An antibody Fv against a bacterial aspartyl protease

An arginine in a surface loop is the landmark of this site on a bacterial aspartyl protease. Its side chain offers a binder both a charged, hydrogen-bonding tip and a long hydrocarbon stem. The binder is an antibody Fv, and its residues are numbered sequentially along each chain. Nothing here rests on a binding measurement: every structure and every outcome is a prediction.

Target sequence: MVILNRADQVLVERGYITEEQVRSLTLEDVLVDTGATTLCLPKEAIEQLGLKLLREVDVNTAMGVSTARIFQDAKISLLDREGTFECLELPGGKNALLGVIPLEALGIELDLQKQKLHVLPITSSDTYLTIL

Starting design: VH: DVQLQESGPSLVKPSQTLSLTCSVTGDSITFGQWSWIRKFPGNRLEYMGYVIQENKALYNPSLKSRISITRDTSKNQYYLDLNSVTTEDTATYYCANYSLDYWGQGTLVTVSA VL: DIVLTQSPATLSVTPGNSVSLSCRASQSVDFYLHWYQQKSHESPRLLIKYAKTLESGIPSRFRGRGRGTRFRLSINSVETEDFGMYFCQQDDDYLPTFGGGTKLEIK

This is the structural model for those sequences.
Amino acid sequence: MVILNRADQVLVERGYITEEQVRSLTLEDVLVDTGATTLCLPKEAIEQLGLKLLREVDVNTAMGVSTARIFQDAKISLLDREGTFECLELPGGKNALLGVIPLEALGIELDLQKQKLHVLPITSSDTYLTIL
Amino acid sequence: DVQLQESGPSLVKPSQTLSLTCSVTGDSITFGQWSWIRKFPGNRLEYMGYVIQENKALYNPSLKSRISITRDTSKNQYYLDLNSVTTEDTATYYCANYSLDYWGQGTLVTVSA
Amino acid sequence: DIVLTQSPATLSVTPGNSVSLSCRASQSVDFYLHWYQQKSHESPRLLIKYAKTLESGIPSRFRGRGRGTRFRLSINSVETEDFGMYFCQQDDDYLPTFGGGTKLEIK
């Protein structure tokens, strides 16, 4: 999975930086978790990409209420599909998690029996995009 | 914990190159971006730029023709080179991490004949 | 370039009194504004991240407020160790910029 900073791409379009200066990362060990809602990235990946904090949220932990951070402008490319998403910072985590929102937005189904991903046809009469 | 320390000459002559080293301990510089900031007499702070992966960097446009920021991950160090200095480059130079929550102690560099 | 204007330039206060420092941005920086303290011969110390989030180890008498173009740093019951320079800094877009600073001094 390739991830880049979409805000850096906007700076390229505006003439402030070059394409080589767009921050990007390739992750090979991405966990697919339909029990998770969002894209989740380790702290180190967020720092390498230079993603901007979007908001903080309170979460309940075994040690009490803690704060989690949500970052913006993660543009991911997977199976010739791409989209830009918010991501949750993983406390102590090593791997990226791909949750339901990015899977649905990219038109990707999980085959649990084969542990494989399937790409929905773009030319299908059924759209995979939802207008909210 | 992360510590940063600047090193280099305290006096540089006009038209020469100012060269500084930042040594980082307690974290690897392989990940993230690493910054240089300077503080002029009169307390004005200027962000100079950062080094990104593979010794690529982003520079303040006011400096772009004179500045180079590089890194050596095997030494866990990164570097500032400022060419063609004038007395207006006299400042305290700081290295810092990208988020600017860890700073070096600063090193005063005076540019004079 | 986003210009940060700090006021007042100098603020004299008797220890025990409360103060408020101002930072104005030339355009919206949303909440991407941060506050630093710098004492003589020391490096800057981060106090407040993202307009209002108190950094670890910073006393609770420090408080940040604001969003967009107008920000304030408050110090309740100023202590003698609080005297020094205070800077705001933004990192909303492209390159970080700093305010000109406010000197907090004993009255």

The arginine is target Arg23, which takes hydrogen bonds from heavy-chain Gln33 and Tyr98. The heavy chain also meets the helices carrying target Glu20, Gln21, Glu47 and Gln48. The light chain covers a loop at target Lys52 and Leu53, reaches the charge of Arg14, and rests on a hydrophobic patch of Leu11, Tyr16 and Ile17. Each round mutates the current lead, initially the starting design, and is judged against it.

Round 1. Heavy-chain K56I replaces a CDR-H2 lysine lying against target Glu20, and light-chain Y50F removes the hydroxyl from a CDR-L2 tyrosine resting on target Leu53. The pair underperforms badly in silico and is dropped. No reliable pose emerges. Losing a positive charge beside a glutamate is a plausible cause, but the two mutations cannot be separated.

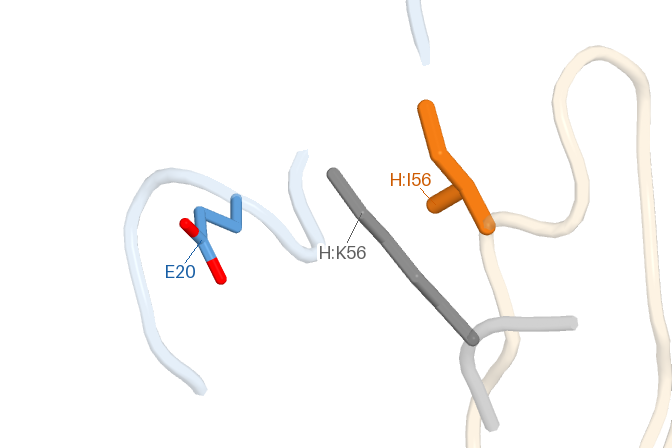
Heavy-chain K56I beside target Glu20, with the old side chain in gray, the new one in orange and target residues in blue. Dashes in these pictures mark polar contacts in a single prediction; the description keeps to bonds found in a majority of the models.

Round 2. Heavy-chain Y98F alters the CDR-H3 tyrosine that hydrogen-bonds to target Arg23. The mutation is predicted to be neutral, and the current lead keeps its tyrosine. Phenylalanine only grazes the arginine, while heavy-chain Gln33 now packs against it. The lost hydrogen bond seems dispensable, perhaps because the glutamine still holds Arg23.

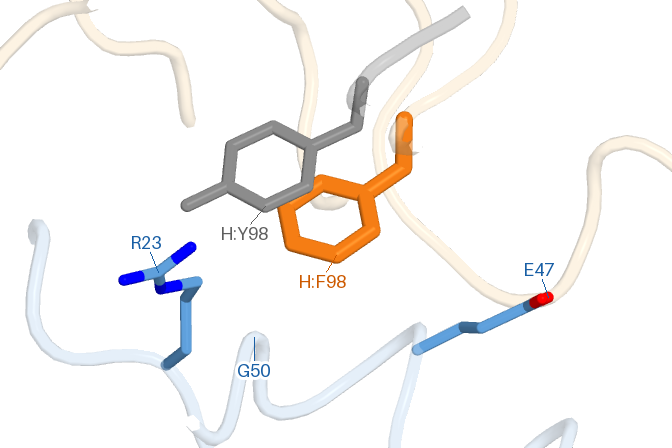
Heavy-chain Y98F with target Arg23, Glu47 and Gly50.

Round 3. Light-chain F31L and Y50D change two aromatic residues that lean on target Leu53, and light-chain T53H changes a threonine with no lasting contact. Predicted affinity falls steeply, and none is kept. The complex cannot be modelled with confidence. Removing both rings and putting a carboxylate beside a leucine probably spoils a hydrophobic contact, though the histidine may contribute.

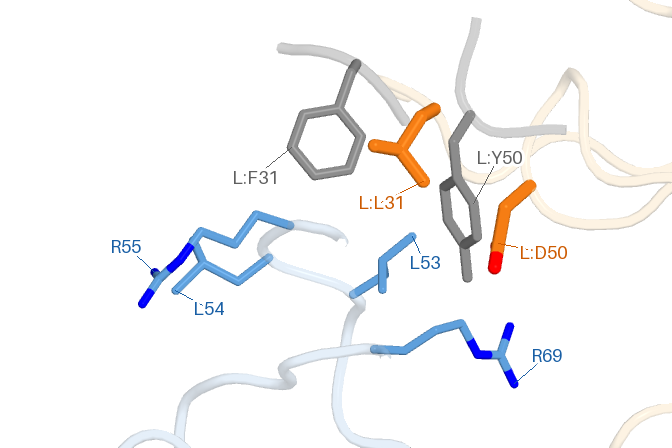
Light-chain F31L and Y50D near target Leu53, Leu54, Arg55 and Arg69.

Round 4. Heavy-chain Q33T shortens the CDR-H1 glutamine that hydrogen-bonds to target Arg23 and the backbone of Glu47 and Gln48. With it come heavy-chain I52Y, at a position without steady contact, and light-chain F31I, at a ring touching target Leu53. The combination is predicted to be strongly deleterious and is discarded. Its placement is uncertain. Threonine is probably too short to bridge arginine and helix, but any of the three could be responsible.

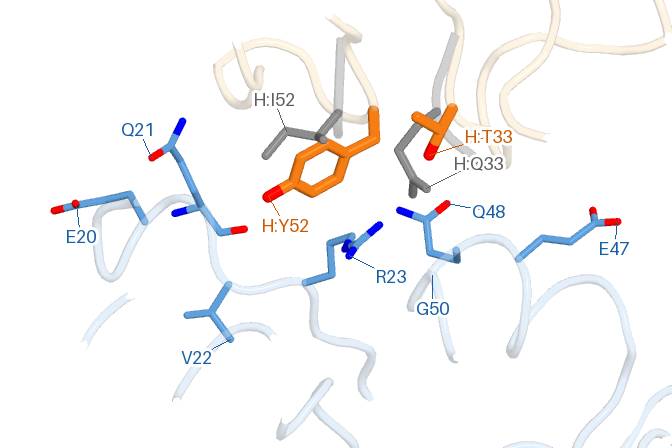
Heavy-chain Q33T and I52Y, overlaid on the current lead's pose, near target Gln21, Arg23, Glu47 and Gln48.

Round 5. Heavy-chain Y50F changes a CDR-H2 tyrosine that just brushes target Arg23, while heavy-chain K56R swaps the lysine against target Glu20 for arginine. The variant underperforms by a wide margin in silico, so the current lead stands. No dependable pose is found. Both mutations are conservative, and the known contacts do not explain so large a loss.

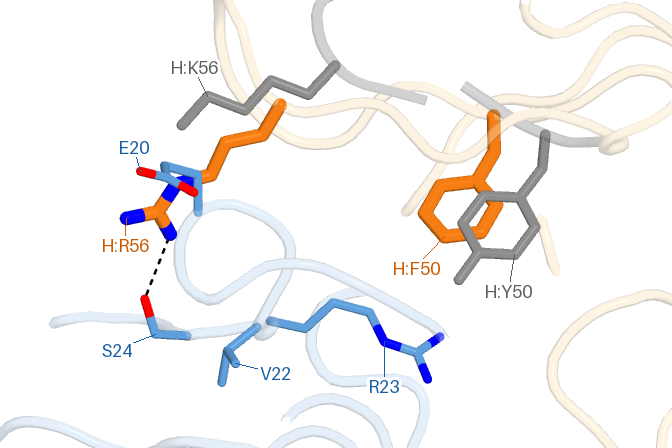
Heavy-chain K56R and Y50F with target Glu20, Val22, Arg23 and Ser24.

Round 6. Light-chain Y50L, on its own, replaces the tyrosine lying on target Leu53. Predicted affinity falls sharply, and the tyrosine stays. The variant has no well-defined binding mode. Hydrophobic character alone is evidently insufficient: the position may need tyrosine's flat ring, its hydroxyl, or both.

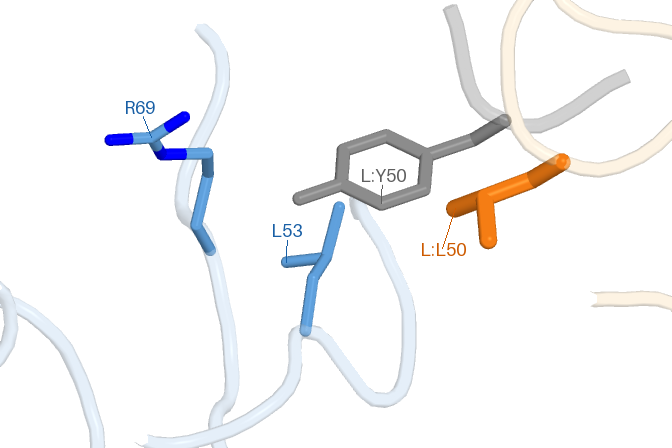
Light-chain Y50L near target Leu53 and Arg69.

Round 7. Light-chain D92S changes a CDR-L3 aspartate that holds target Lys52 through a salt bridge and a backbone hydrogen bond. The mutation is predicted to be deleterious and is not adopted. Serine makes only glancing contact with the lysine, and both bonds are gone. The negative charge probably draws the flexible lysine into place, which a small neutral residue cannot do.

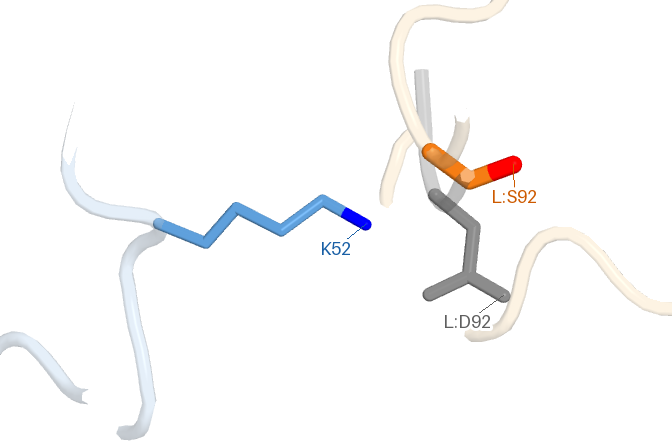
Light-chain D92S beside target Lys52.

Round 8. Heavy-chain Y50G strips the side chain from the tyrosine at the edge of target Arg23, and heavy-chain Q53I replaces a glutamine hydrogen-bonded to target Gln48. Together they underperform severely in silico and are set aside. The pose becomes unreliable. Isoleucine cannot make the glutamine's hydrogen bond, and glycine may leave a cavity; either could account for the result.

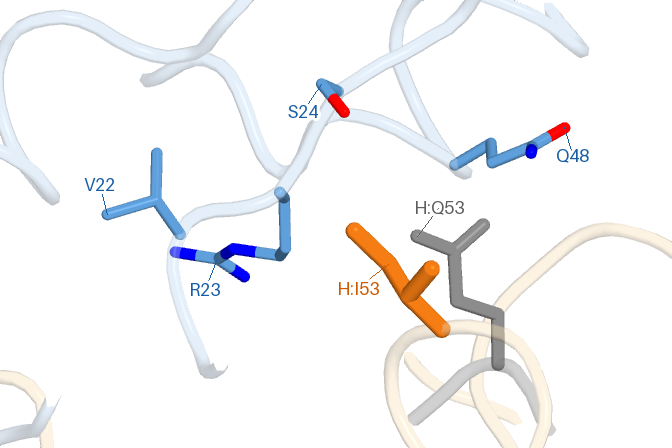
Heavy-chain Q53I near target Val22, Arg23, Ser24 and Gln48.

Round 9. Three heavy-chain mutations arrive together: Q33K at the glutamine linking target Arg23 to the Glu47 and Gln48 backbone, Y50W at the tyrosine skimming Arg23, and K56S at the lysine on target Glu20. Predicted affinity falls far below that of the current lead, which is retained. No trustworthy complex results. Lysine might repel the arginine, tryptophan might crowd it, and serine gives up the charge near Glu20, but no cause is isolated.

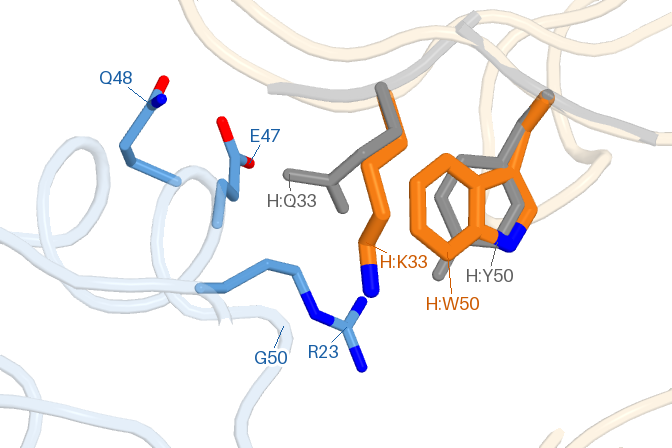
Heavy-chain Q33K and Y50W, overlaid on the current lead's pose, with target Arg23, Glu47, Gln48 and Gly50.

Round 10. Light-chain Y94F takes the hydroxyl off the CDR-L3 tyrosine covering target Leu11, Tyr16 and Ile17. The predicted effect is neutral, and the current lead is unchanged. Phenylalanine keeps all three contacts, which suggests that the ring does the work on this hydrophobic patch.

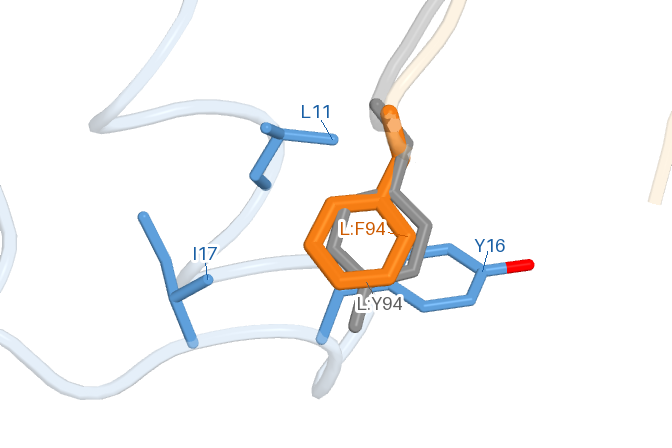
Light-chain Y94F with target Leu11, Tyr16 and Ile17.

Round 11. Light-chain Y32N replaces a CDR-L1 tyrosine that lies along target Lys52 and hydrogen-bonds to Gln72 and the Leu53 backbone. This single mutation is predicted to be highly deleterious and is rejected. The Fv no longer settles into a clear pose. Asparagine can form hydrogen bonds, but it probably lacks the size and flat surface needed to cover the lysine's stem.

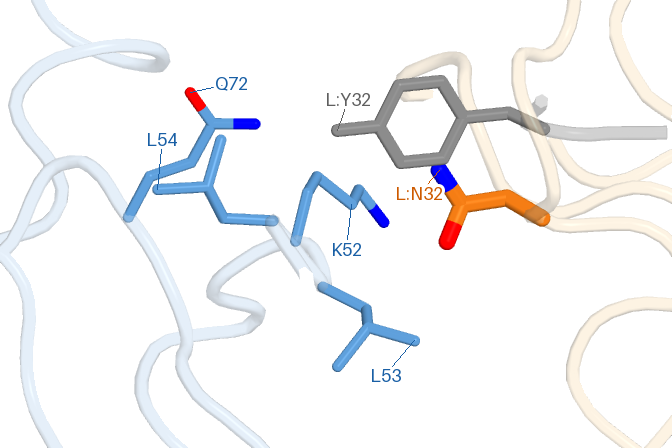
Light-chain Y32N near target Lys52, Leu53, Leu54 and Gln72.

Round 12. Histidine enters twice: heavy-chain L58H replaces a leucine against target Ile17, and light-chain Y94H replaces the tyrosine over target Leu11, Tyr16 and Ile17. In silico the variant underperforms heavily, and neither mutation survives. Its contacts cannot be assigned with confidence. Two polar rings are probably a poor match for one greasy patch, although their shares of the loss are unknown.

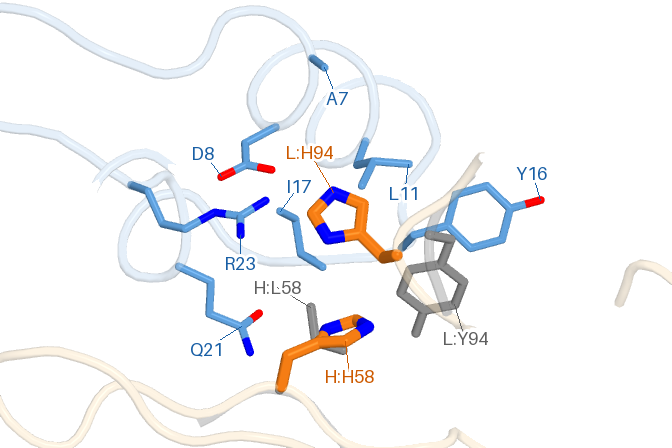
Light-chain Y94H and heavy-chain L58H, overlaid on the current lead's pose, near target Leu11, Tyr16, Ile17 and Gln21.

Round 13. Light-chain T53I changes the CDR-L2 threonine that has no steady partner, and light-chain Y94N removes the ring from target Leu11, Tyr16 and Ile17. There is a large fall in predicted affinity, and the pair is abandoned. The modelled pose is doubtful. A small polar residue on the hydrophobic patch is the likelier cause, in keeping with rounds 10 and 12, though T53I is not cleared.

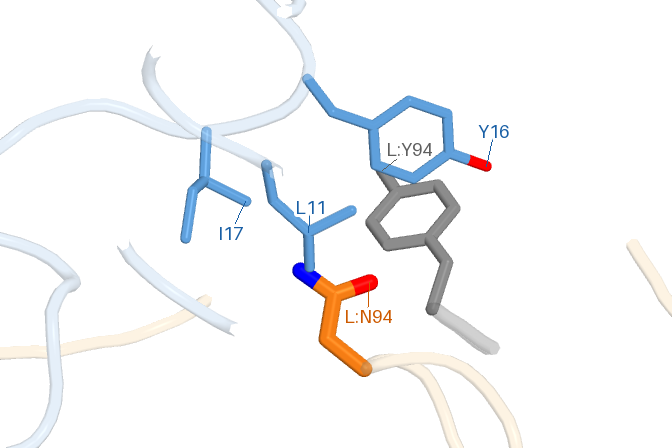
Light-chain Y94N with target Leu11, Tyr16 and Ile17.

Round 14. Heavy-chain I52F replaces a CDR-H2 isoleucine that makes no consistent contact with the target. The variant outperforms the current lead in silico and takes its place. Phenylalanine packs against target Gln21 and Arg23, and heavy-chain Gln33 gains packing on the arginine, while light-chain Tyr94 loses touch with target Leu11. The ring probably fills space beside these long polar side chains that isoleucine left open. Tyrosine here, in round 4, came with two other mutations and gives no clean comparison.

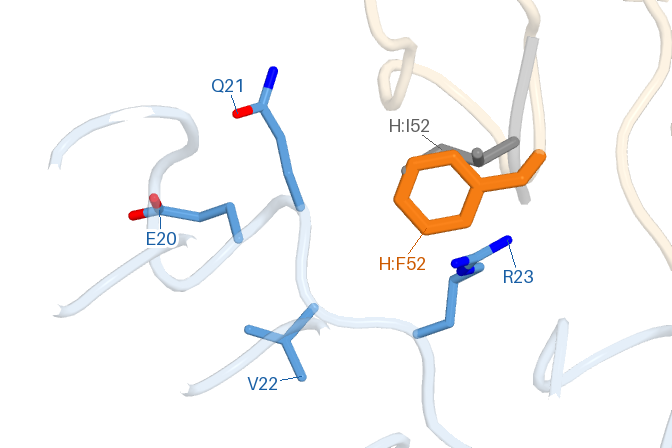
Heavy-chain I52F with target Glu20, Gln21, Val22 and Arg23.

Round 15. Heavy-chain S99R lengthens a CDR-H3 serine with no stable contact. Light-chain Y32F alters the tyrosine that now packs against target Lys52 and Leu53 and hydrogen-bonds to Gln72 and the Leu53 backbone. Predicted affinity rises, and both mutations join the current lead. The arginine hydrogen-bonds to the backbone of target Leu51, while phenylalanine keeps the packing but loses both hydrogen bonds. The arginine's reach may supply the gain, though it is not tested alone. Set beside round 11, the result suggests that light-chain position 32 needs its ring more than its hydroxyl.

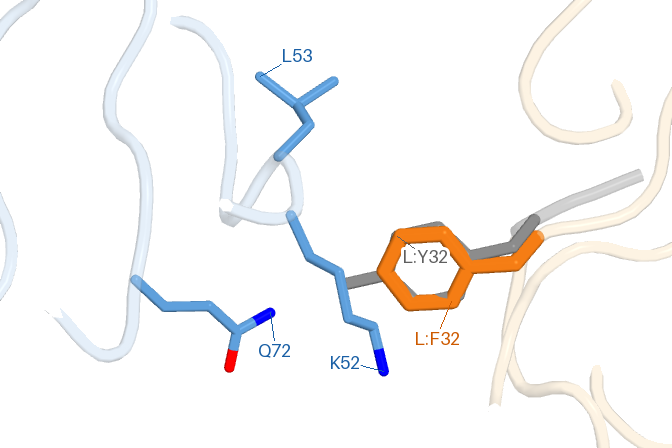
Light-chain Y32F with target Lys52, Leu53 and Gln72.

Round 16. Heavy-chain Y50V replaces the tyrosine that lightly touches target Arg23, and heavy-chain L58V shortens the leucine on target Ile17. The pair is predicted to be severely deleterious and is not carried forward. Val58 contacts target Ile17 and Gln21, and heavy-chain Gln53 gains packing on target Gln48. Val50, however, has no steady contact, and heavy-chain Gln33 stops packing against Arg23. The tyrosine may therefore support the residues around the arginine, despite touching it so little.

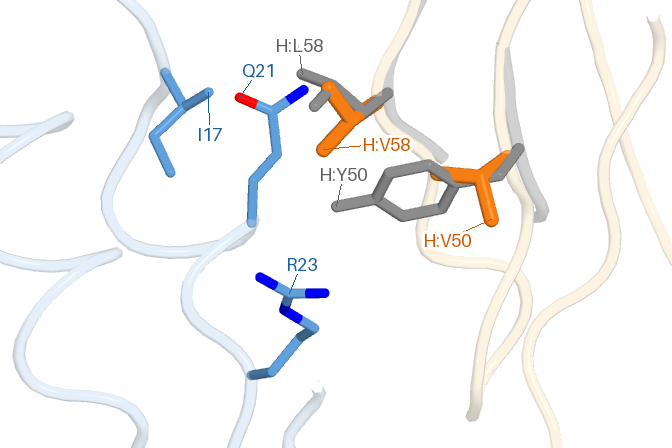
Heavy-chain L58V and Y50V near target Ile17, Gln21 and Arg23.

Round 17. Heavy-chain F31L changes a CDR-H1 phenylalanine against target Glu44, heavy-chain L58V again shortens the leucine on target Ile17, and light-chain F32Y returns a hydroxyl to the ring on target Lys52 and Leu53. The combination is predicted to be beneficial and becomes the current lead. Leu31 keeps the Glu44 contact, Val58 touches Ile17 and Gln21, and Tyr32 regains its hydrogen bonds to Gln72 and the Leu53 backbone. Light-chain Phe31 slips off target Leu53, and light-chain Tyr94 off Ile17. The restored bonds may help, but credit cannot be divided. Since Val58 is tolerated here, Y50V is the likelier cause of the loss in round 16.

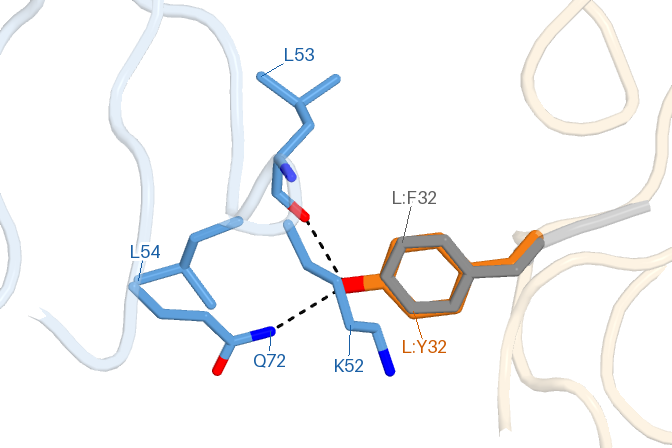
Light-chain F32Y with target Lys52, Leu53, Leu54 and Gln72.

The round 17 design is the best overall. It has a confidently modelled interface and far outperforms the starting design in silico. It differs from the start by heavy-chain F31L, I52F, L58V and S99R, with light-chain Tyr32 restored.

Final design: VH: DVQLQESGPSLVKPSQTLSLTCSVTGDSITLGQWSWIRKFPGNRLEYMGYVFQENKAVYNPSLKSRISITRDTSKNQYYLDLNSVTTEDTATYYCANYRLDYWGQGTLVTVSA VL: DIVLTQSPATLSVTPGNSVSLSCRASQSVDFYLHWYQQKSHESPRLLIKYAKTLESGIPSRFRGRGRGTRFRLSINSVETEDFGMYFCQQDDDYLPTFGGGTKLEIK

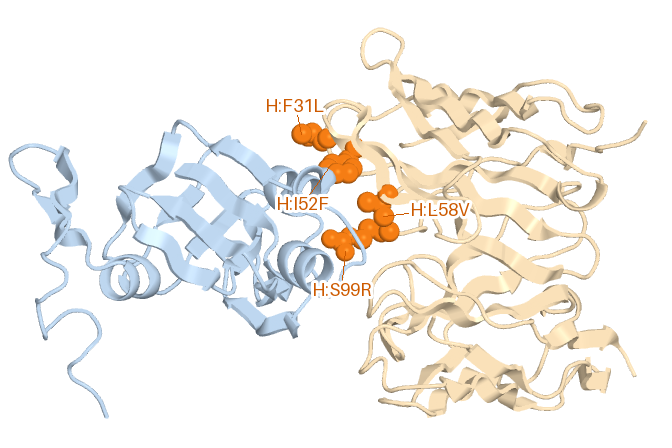
The whole final complex, with the target in pale blue, the binder in pale orange and the side chains that differ from the start as orange spheres.

Around target Arg23, the predictions favor a mix of packing and hydrogen bonding. Phenylalanine at heavy-chain 52 is the only gain traced to a single mutation, whereas the hydroxyl of heavy-chain Tyr98 appears optional. Heavy-chain Gln33, Tyr50, Gln53 and Lys56 are best left in place: every variant that changes them fares much worse, although always with more than one mutation.

Along the target loop from Leu51 to Leu53, the predictions favor aspartate at light-chain 92 to pair with Lys52, tyrosine at light-chain 50, and an aromatic ring at light-chain 32, where the best design has tyrosine. Arginine at heavy-chain 99 can reach the loop's backbone. On the patch of target Leu11, Tyr16 and Ile17, they favor tyrosine or phenylalanine at light-chain 94 and an aliphatic residue at heavy-chain 58. The salt bridge from light-chain Asp93 to target Arg14 is present in both the starting and best designs but is untested. The changes to avoid are polar residues on the hydrophobic patch, loss of the negative charge facing Lys52, and smaller, non-aromatic replacements for the light-chain tyrosines.